# Fitting a minibinder to a helix-turn-helix regulator

A binder at this site had to cover exposed leucine and valine side chains while also accommodating the arginines, glutamates and backbone groups among them. Burying nonpolar surface is generally favorable, but a polar group that loses its water needs another partner. The target was a helix-turn-helix transcriptional regulator from Mobiluncus mulieris. All structures and binding effects described here were computed rather than measured, and may be mistaken.

Target sequence: MVPKILNPTLIAVLRSELARKEISLVTLAERLDMPLPAVTRIFVEVEPLTVDTASQIADVLHRDLAGIIRQAKYAKAHYPNMGEPDPAERSAA

Starting minibinder, 91 residues: SEAEQIIENARANFKDIAEEAIAKGKSEKQTKRLVKKALDLAEEEFAMFRNKKGLEGYYKLARRVIREFKKIYKEVLKAVTKTIAALKAAQ

Folding the sequences together gives this model.
């Protein structure tokens, strides 16, 4: 079982960082040398995020993993629904 | 074409997510929620693609692609209901 630090808030932070840097999941899969379905399984949380994969994603983001984990812990404490950015809000505007 | 590849990637992903969730013993409700997350990811990915295509190209592609995403999503949800009902009947 993967560590508790691989919770939904960490996945949400990683998605947010990828979006901010305009890195698509297709591009991420290519950079990780992983099939797109394997990456998709992780980001919908049907497959756990391993530490090795989290570190590789951090490398793509030019961040260290510890920094991303601290960001996720802070977000969980202060913005419990951070993992639910709503693309429909952008479309509705 | 690009549109066909985007649509086929989504079909494969939605089906894969549903099958993986069922194999891991997720309930019908949990499985449908995971497929909805896959739909949301597909729409989010498509929005990022919009930024690279320019506005006019995006609108023509968006109507077709979003319609197909939702069609596939509904098909997968129906398949989830049928598969779980079949598994319960076999138990």

The binder met the target with its first two helices. Helix 1 ran past target Leu36, Thr40 and Arg41 toward the loop holding Val46, while helix 2 reached from that loop to target Arg15 and Leu25. Each round made one or two swaps in the incumbent, the best binder design up to that point.

## Helix 1 opposite target Thr40 and Arg41

Round 1 changed asparagine 13 to valine. The asparagine, on helix 1, had rested against target Thr40 and hydrogen-bonded to it. The variant came out behind in the prediction and was set aside. It could not be placed reliably on the target. Valine has no polar side-chain atom, so loss of the hydrogen bond was a plausible cause.

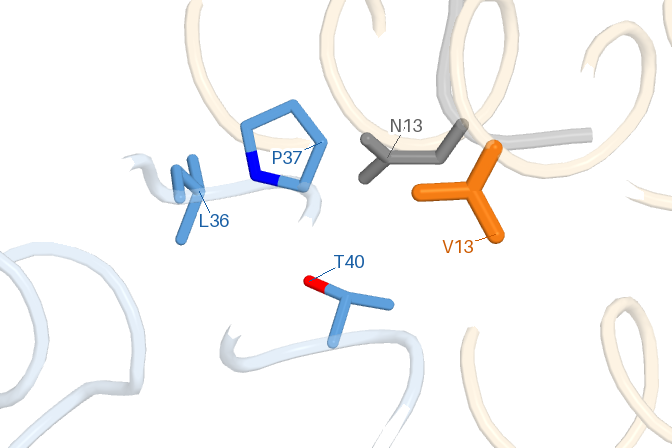
Asparagine 13 to valine, with the old side chain in gray, the new one in orange, and target Leu36, Pro37 and Thr40 in blue. The close-ups each come from a single predicted structure, whose polar contacts are dashed; the description keeps to bonds found in a majority of the models.

Round 2 changed isoleucine 17 to valine, one turn along the helix, where the isoleucine had touched target Thr40, Arg41 and Val44. Predicted binding was much stronger, and the variant became the incumbent. Val17 touched only target Val44, and binder Lys24 lost its salt bridge to target Glu47. These losses did not explain the gain, though removing one carbon may have let the helix sit more comfortably.

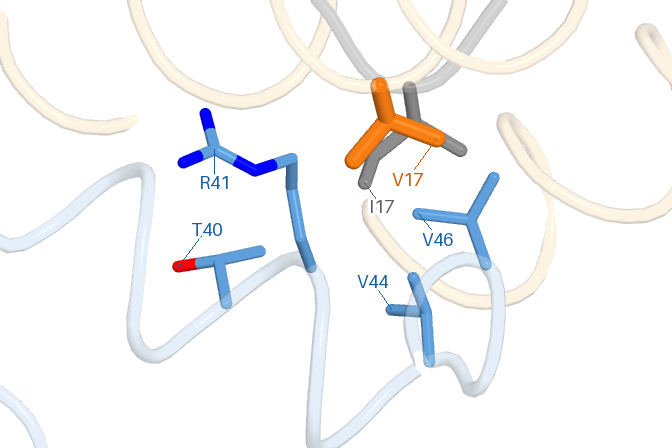
Isoleucine 17 to valine, beside target Thr40, Arg41, Val44 and Val46.

Round 3 changed aspartate 16 to asparagine. The aspartate had lain against target Pro37 and Arg41, forming a salt bridge with the arginine. The swap was predicted to be severely damaging and was dropped. Asn16 still touched the proline and made a hydrogen bond to the arginine in place of the salt bridge. That change alone did not clearly account for so large a penalty.

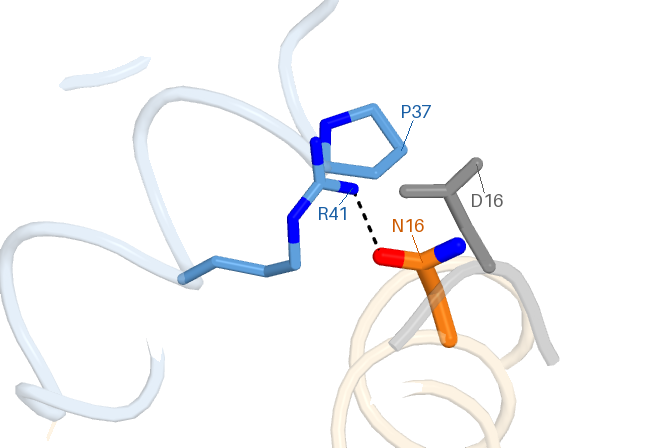
Aspartate 16 to asparagine, facing target Pro37 and Arg41.

Round 4 combined asparagine 9 to isoleucine with aspartate 16 to leucine. Binder Asn9 had touched target Leu36, and Asp16 had paired with target Arg41. The variant came out far behind in the prediction, and neither swap was kept. No dependable binding arrangement emerged. Leucine would leave the arginine without a polar partner at this position, but its effect could not be separated from that of the isoleucine.

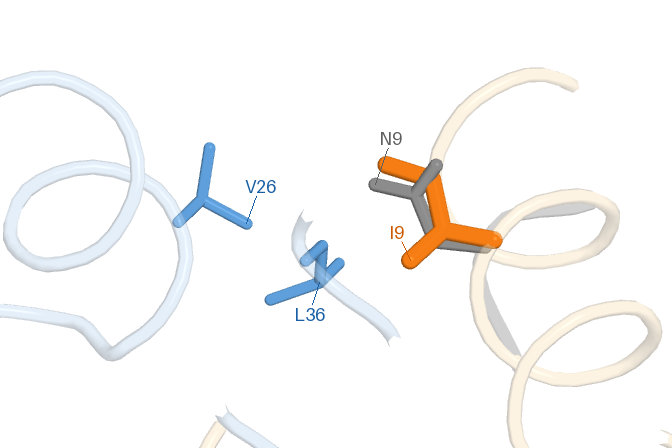
Asparagine 9 to isoleucine near target Val26 and Leu36, with the variant laid onto the earlier design's pose.

Round 5 changed aspartate 16 to serine, again replacing the carboxylate beside target Pro37 and Arg41. This was predicted to be advantageous, and Ser16 joined Val17 in the incumbent. The serine hydrogen-bonded to target Arg41 and no longer touched the proline, while binder Val17 gained contact with the arginine. The salt bridge was evidently dispensable. Unlike asparagine, serine may have been small enough to make up for the lost charge with a closer fit.

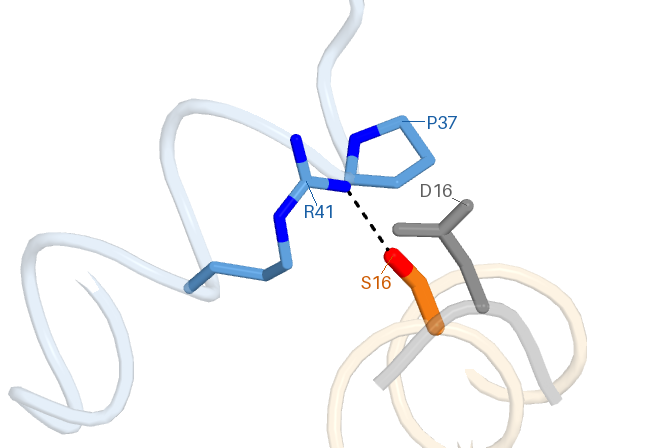
Aspartate 16 to serine, with target Pro37 and Arg41.

Round 6 paired asparagine 13 to arginine with phenylalanine 49 to histidine. In the incumbent, Asn13 touched target Leu36 and hydrogen-bonded to Thr40, while Phe49 on helix 2 only grazed target Ser24. Predicted binding was much weaker, so the incumbent stood. The variant's position on the target was uncertain. A long, charged arginine may have fitted poorly in the asparagine's space, although the histidine could also have contributed.

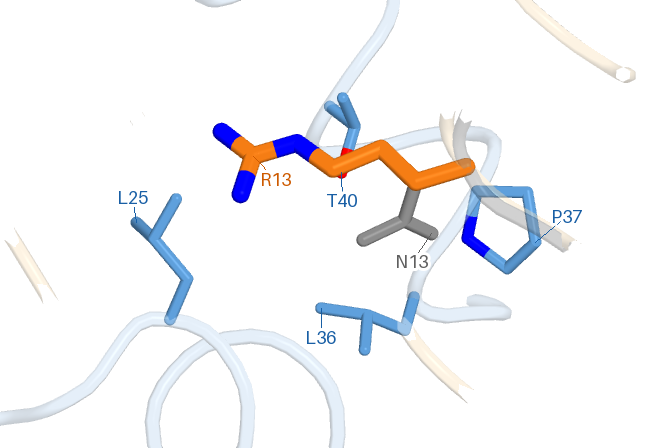
Asparagine 13 to arginine, overlaid on the earlier design's pose among target Leu25, Leu36, Pro37 and Thr40.

## Around target Leu25 and the Val46 loop

Round 7 changed glutamate 45 to phenylalanine on helix 2. The glutamate had lain across target Ser24 and Leu25 and hydrogen-bonded to the Leu25 backbone. The swap was predicted to be highly damaging and was discarded. The modelling gave no trustworthy complex. A phenyl ring cannot replace that hydrogen bond, and its bulk probably suited a spot so near the target backbone poorly.

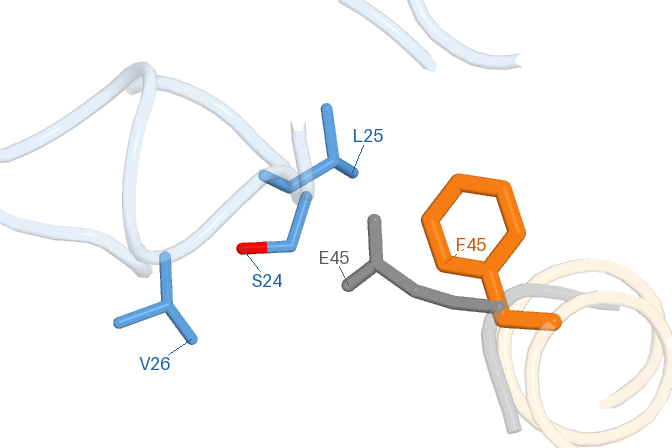
Glutamate 45 to phenylalanine, overlaid on the earlier design's pose beside target Ser24, Leu25 and Val26.

Round 8 combined asparagine 13 to glutamate with lysine 37 to glutamate. Binder Asn13 had supplied the hydrogen bond to target Thr40, and Lys37 on helix 2 had leaned on target Val44. The pair came out far behind in the prediction and was not retained. No well-defined placement was found. Added negative charge near target Glu45 and Glu47 could have been responsible, as could a disturbed bond to Thr40.

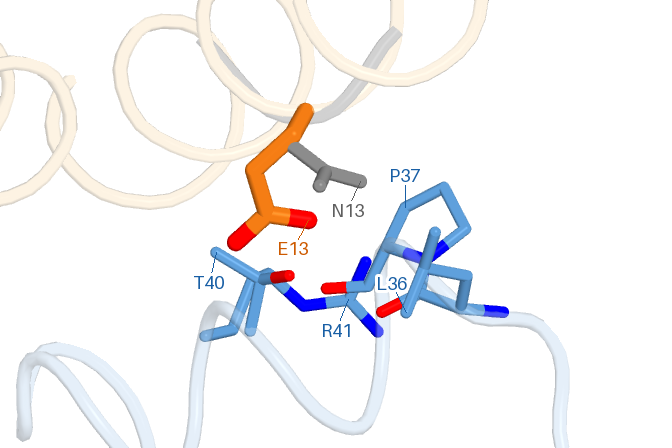
Asparagine 13 to glutamate, overlaid on the earlier design's pose with target Leu36, Pro37, Thr40 and Arg41.

Round 9 changed glutamate 20 to valine and alanine 38 to phenylalanine. Glu20 on helix 1 had touched target Arg41 and Val46, close to the like charge of Glu47, while Ala38 on helix 2 had scarcely reached target Val44. Predicted binding was far weaker, and both swaps were dropped. Val20 touched target Val46 and Phe38 met target Val44, but the binder shifted. Its Asn13 lost the Leu36 contact and the Thr40 hydrogen bond, and its Val17 left Arg41. The ring may have levered helix 1 out of place, though neither swap was tested alone.

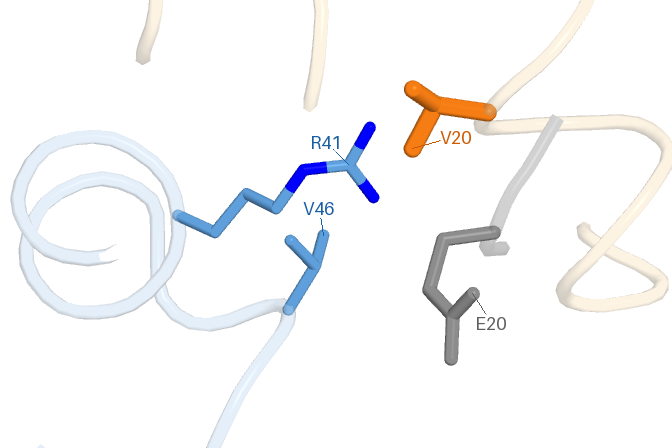
Glutamate 20 to valine near target Arg41 and Val46, with the old binder laid onto the new pose.

Round 10 changed glutamate 20 to aspartate, shortening the acidic side chain that had spanned target Arg41 and Val46. The swap was predicted to be tolerated, with no real gain, so Glu20 stayed. Asp20 formed a salt bridge with target Arg41, lost contact with Val46 and remained near Glu47. The new charge pair and the lost packing may have roughly cancelled.

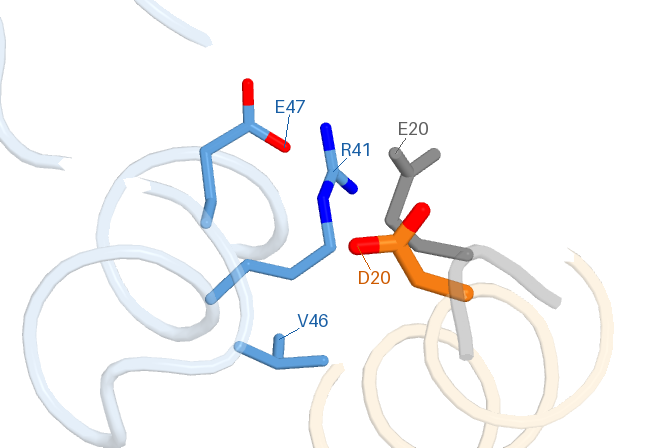
Glutamate 20 to aspartate, among target Arg41, Val46 and Glu47.

## Hydrogen-bonding positions and their neighbors

Round 11 changed asparagine 13 to serine, at the position that touched target Leu36 and bonded to Thr40. The variant came out about level in the prediction, and the incumbent kept its asparagine. Ser13 gave up Leu36 but preserved the Thr40 hydrogen bond. Elsewhere, binder Leu34 reached target Val44, and binder Glu45 gained a bond to the backbone of target Val26. A small hydroxyl seemed able to do the amide's main job.

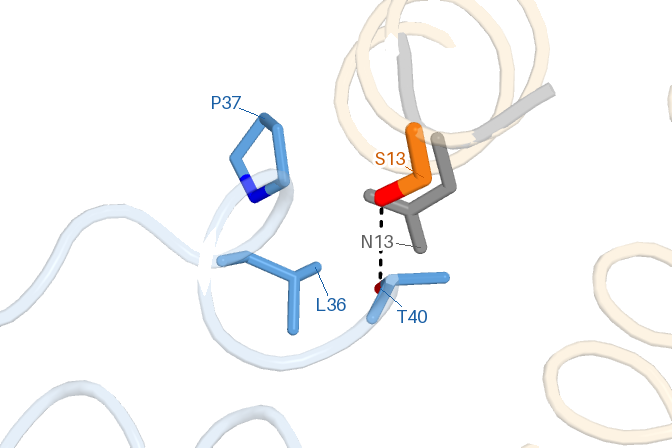
Asparagine 13 to serine, beside target Leu36, Pro37 and Thr40.

Round 12 paired lysine 24 to glycine with glutamate 45 to phenylalanine. Both old residues had hydrogen-bonded to the target backbone, the lysine at Val46 and the glutamate at Leu25. The combination was predicted to be severely damaging and was rejected. It yielded no reliable docked structure. Phe45 had already been enough for a large penalty, so any further cost from glycine, which tends to loosen helices, remained unknown.

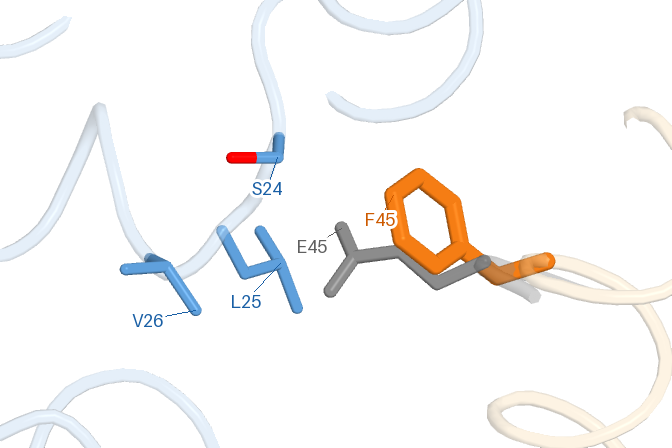
Glutamate 45 to phenylalanine near target Ser24, Leu25 and Val26, with this variant laid onto the earlier design's pose.

Round 13 changed valine 17 to leucine and glutamate 20 to glutamine. These helix 1 neighbors had both touched target Arg41, with the valine also on Val44 and the glutamate on Val46. The variant fell far behind in the prediction and was not carried forward. Its contacts were too uncertain to interpret. Crowding at binder position 17 would agree with the earlier preference for valine over isoleucine, but removing the charge near the arginine might also have mattered.

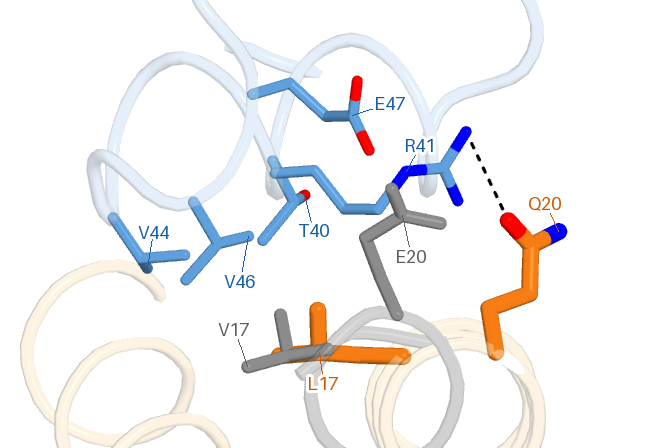
Valine 17 to leucine and glutamate 20 to glutamine, with target Thr40, Arg41, Val44, Val46 and Glu47.

Round 14 changed asparagine 13 to leucine, putting a nonpolar side chain of similar shape where the amide had met target Leu36 and Thr40. Predicted binding was much weaker, and Asn13 remained. Leu13 lay against target Leu36, Pro37 and Thr40 but made no hydrogen bond, and binder Asn9 lost contact with Leu36. Together with the valine and serine results, this suggested that a polar partner for the threonine mattered more than extra nonpolar contact.

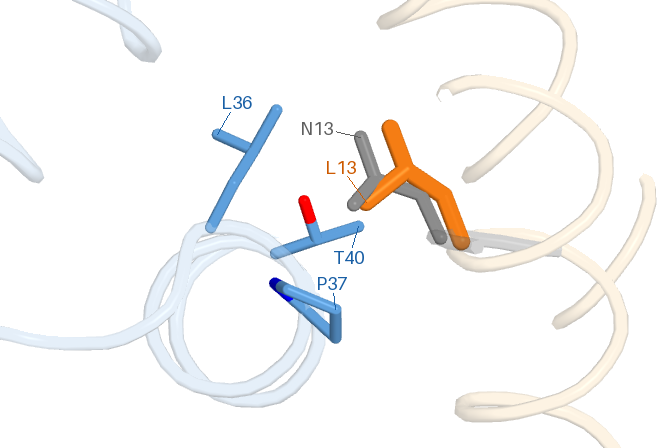
Asparagine 13 to leucine, against target Leu36, Pro37 and Thr40.

## The binding face of helix 2

Round 15 combined alanine 21 to glycine with leucine 41 to isoleucine. Ala21 on helix 1 had just brushed target Val46, and Leu41 on helix 2 had rested on target Leu25. Predicted binding was essentially unchanged, and neither swap was adopted. Gly21 remained at the fringe of target Val46, while Ile41 touched target Phe43 instead of Leu25. One hydrophobic contact appeared to stand in for another.

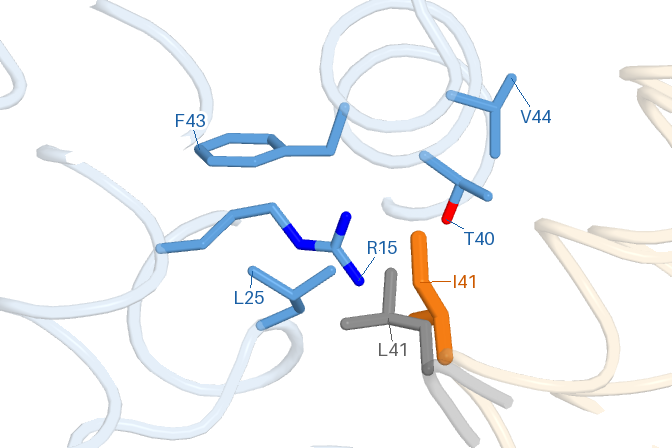
Leucine 41 to isoleucine, among target Arg15, Leu25, Thr40, Phe43 and Val44.

Round 16 changed glutamate 45 to glutamine and asparagine 51 to arginine. The glutamate had touched target Ser24 and Leu25 and bonded to the Leu25 backbone, whereas the asparagine had made no lasting target contact. The pair came out ahead in the prediction, and both swaps entered the incumbent. Gln45 kept the packing and hydrogen bond at target Leu25 but left Ser24. Arg51 found no consistent partner, although binder Lys52 gained a hydrogen bond to the backbone of target Glu22. A neutral amide may be easier to bury, and a more positive helix may suit the region near Glu22, but neither swap could be credited alone.

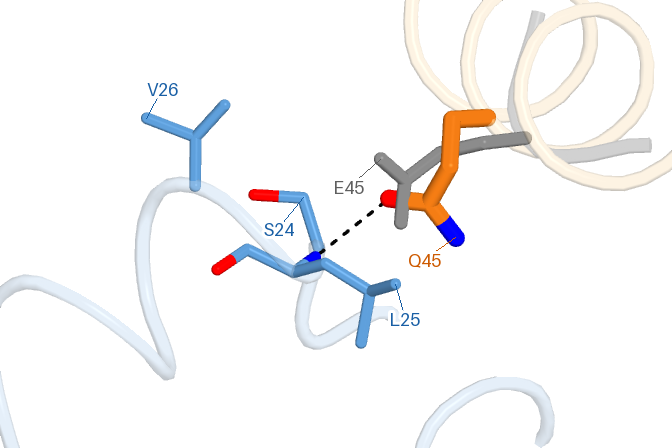
Glutamate 45 to glutamine, beside target Ser24, Leu25 and Val26.

Round 17 changed leucine 34 to tyrosine, where the leucine had sat against target Val46. The swap was predicted to be tolerated but brought no advantage, so Leu34 stayed. Tyr34 touched the same valine, and its ring and hydroxyl apparently found nothing further to engage.

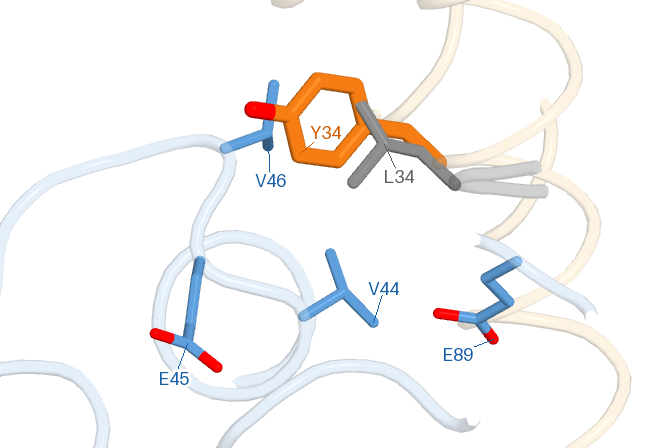
Leucine 34 to tyrosine, with target Val44, Glu45, Val46 and Glu89.

## The interface as a whole

The best design overall was the incumbent from round 16. It carried isoleucine 17 to valine, aspartate 16 to serine, glutamate 45 to glutamine and asparagine 51 to arginine. It came out far ahead of the start in the prediction, with a confidently modelled interface.

Final sequence: SEAEQIIENARANFKSVAEEAIAKGKSEKQTKRLVKKALDLAEEQFAMFRRKKGLEGYYKLARRVIREFKKIYKEVLKAVTKTIAALKAAQ

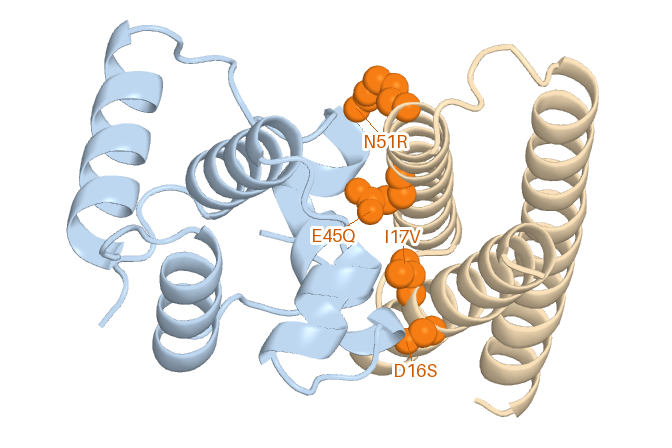
The whole final complex, with the target in pale blue, the binder in pale orange and the side chains that differ from the start as orange spheres.

On binder helix 1, the predictions favored compact side chains. Position 13 needed a short hydrogen-bonding residue, asparagine or serine, for target Thr40. Serine did best at position 16 opposite target Arg41, and valine at position 17 against Arg41 and Val44. Either acidic residue served at position 20.

On helix 2, they favored a hydrogen-bond partner for the target Leu25 backbone at position 45, with glutamine alongside Arg51 doing best. Positions 34 and 41 supplied hydrophobic contact and allowed some variation. Binder Glu44 paired with target Arg15, Met48 covered target Ala19 and Glu22 through Ser24, and binder Lys24 and Lys52 bonded to the backbone of target loops, though none of these was tested alone.

The predictions argued against nonpolar residues at position 13, asparagine at 16, an aromatic ring at 45 and anything larger than valine at 17. Paired swaps also cast doubt on long charged residues at 13, an acid at 37 and bulk at 38. Overall, they favored modest hydrophobic packing that preserved the hydrogen bonds to the target.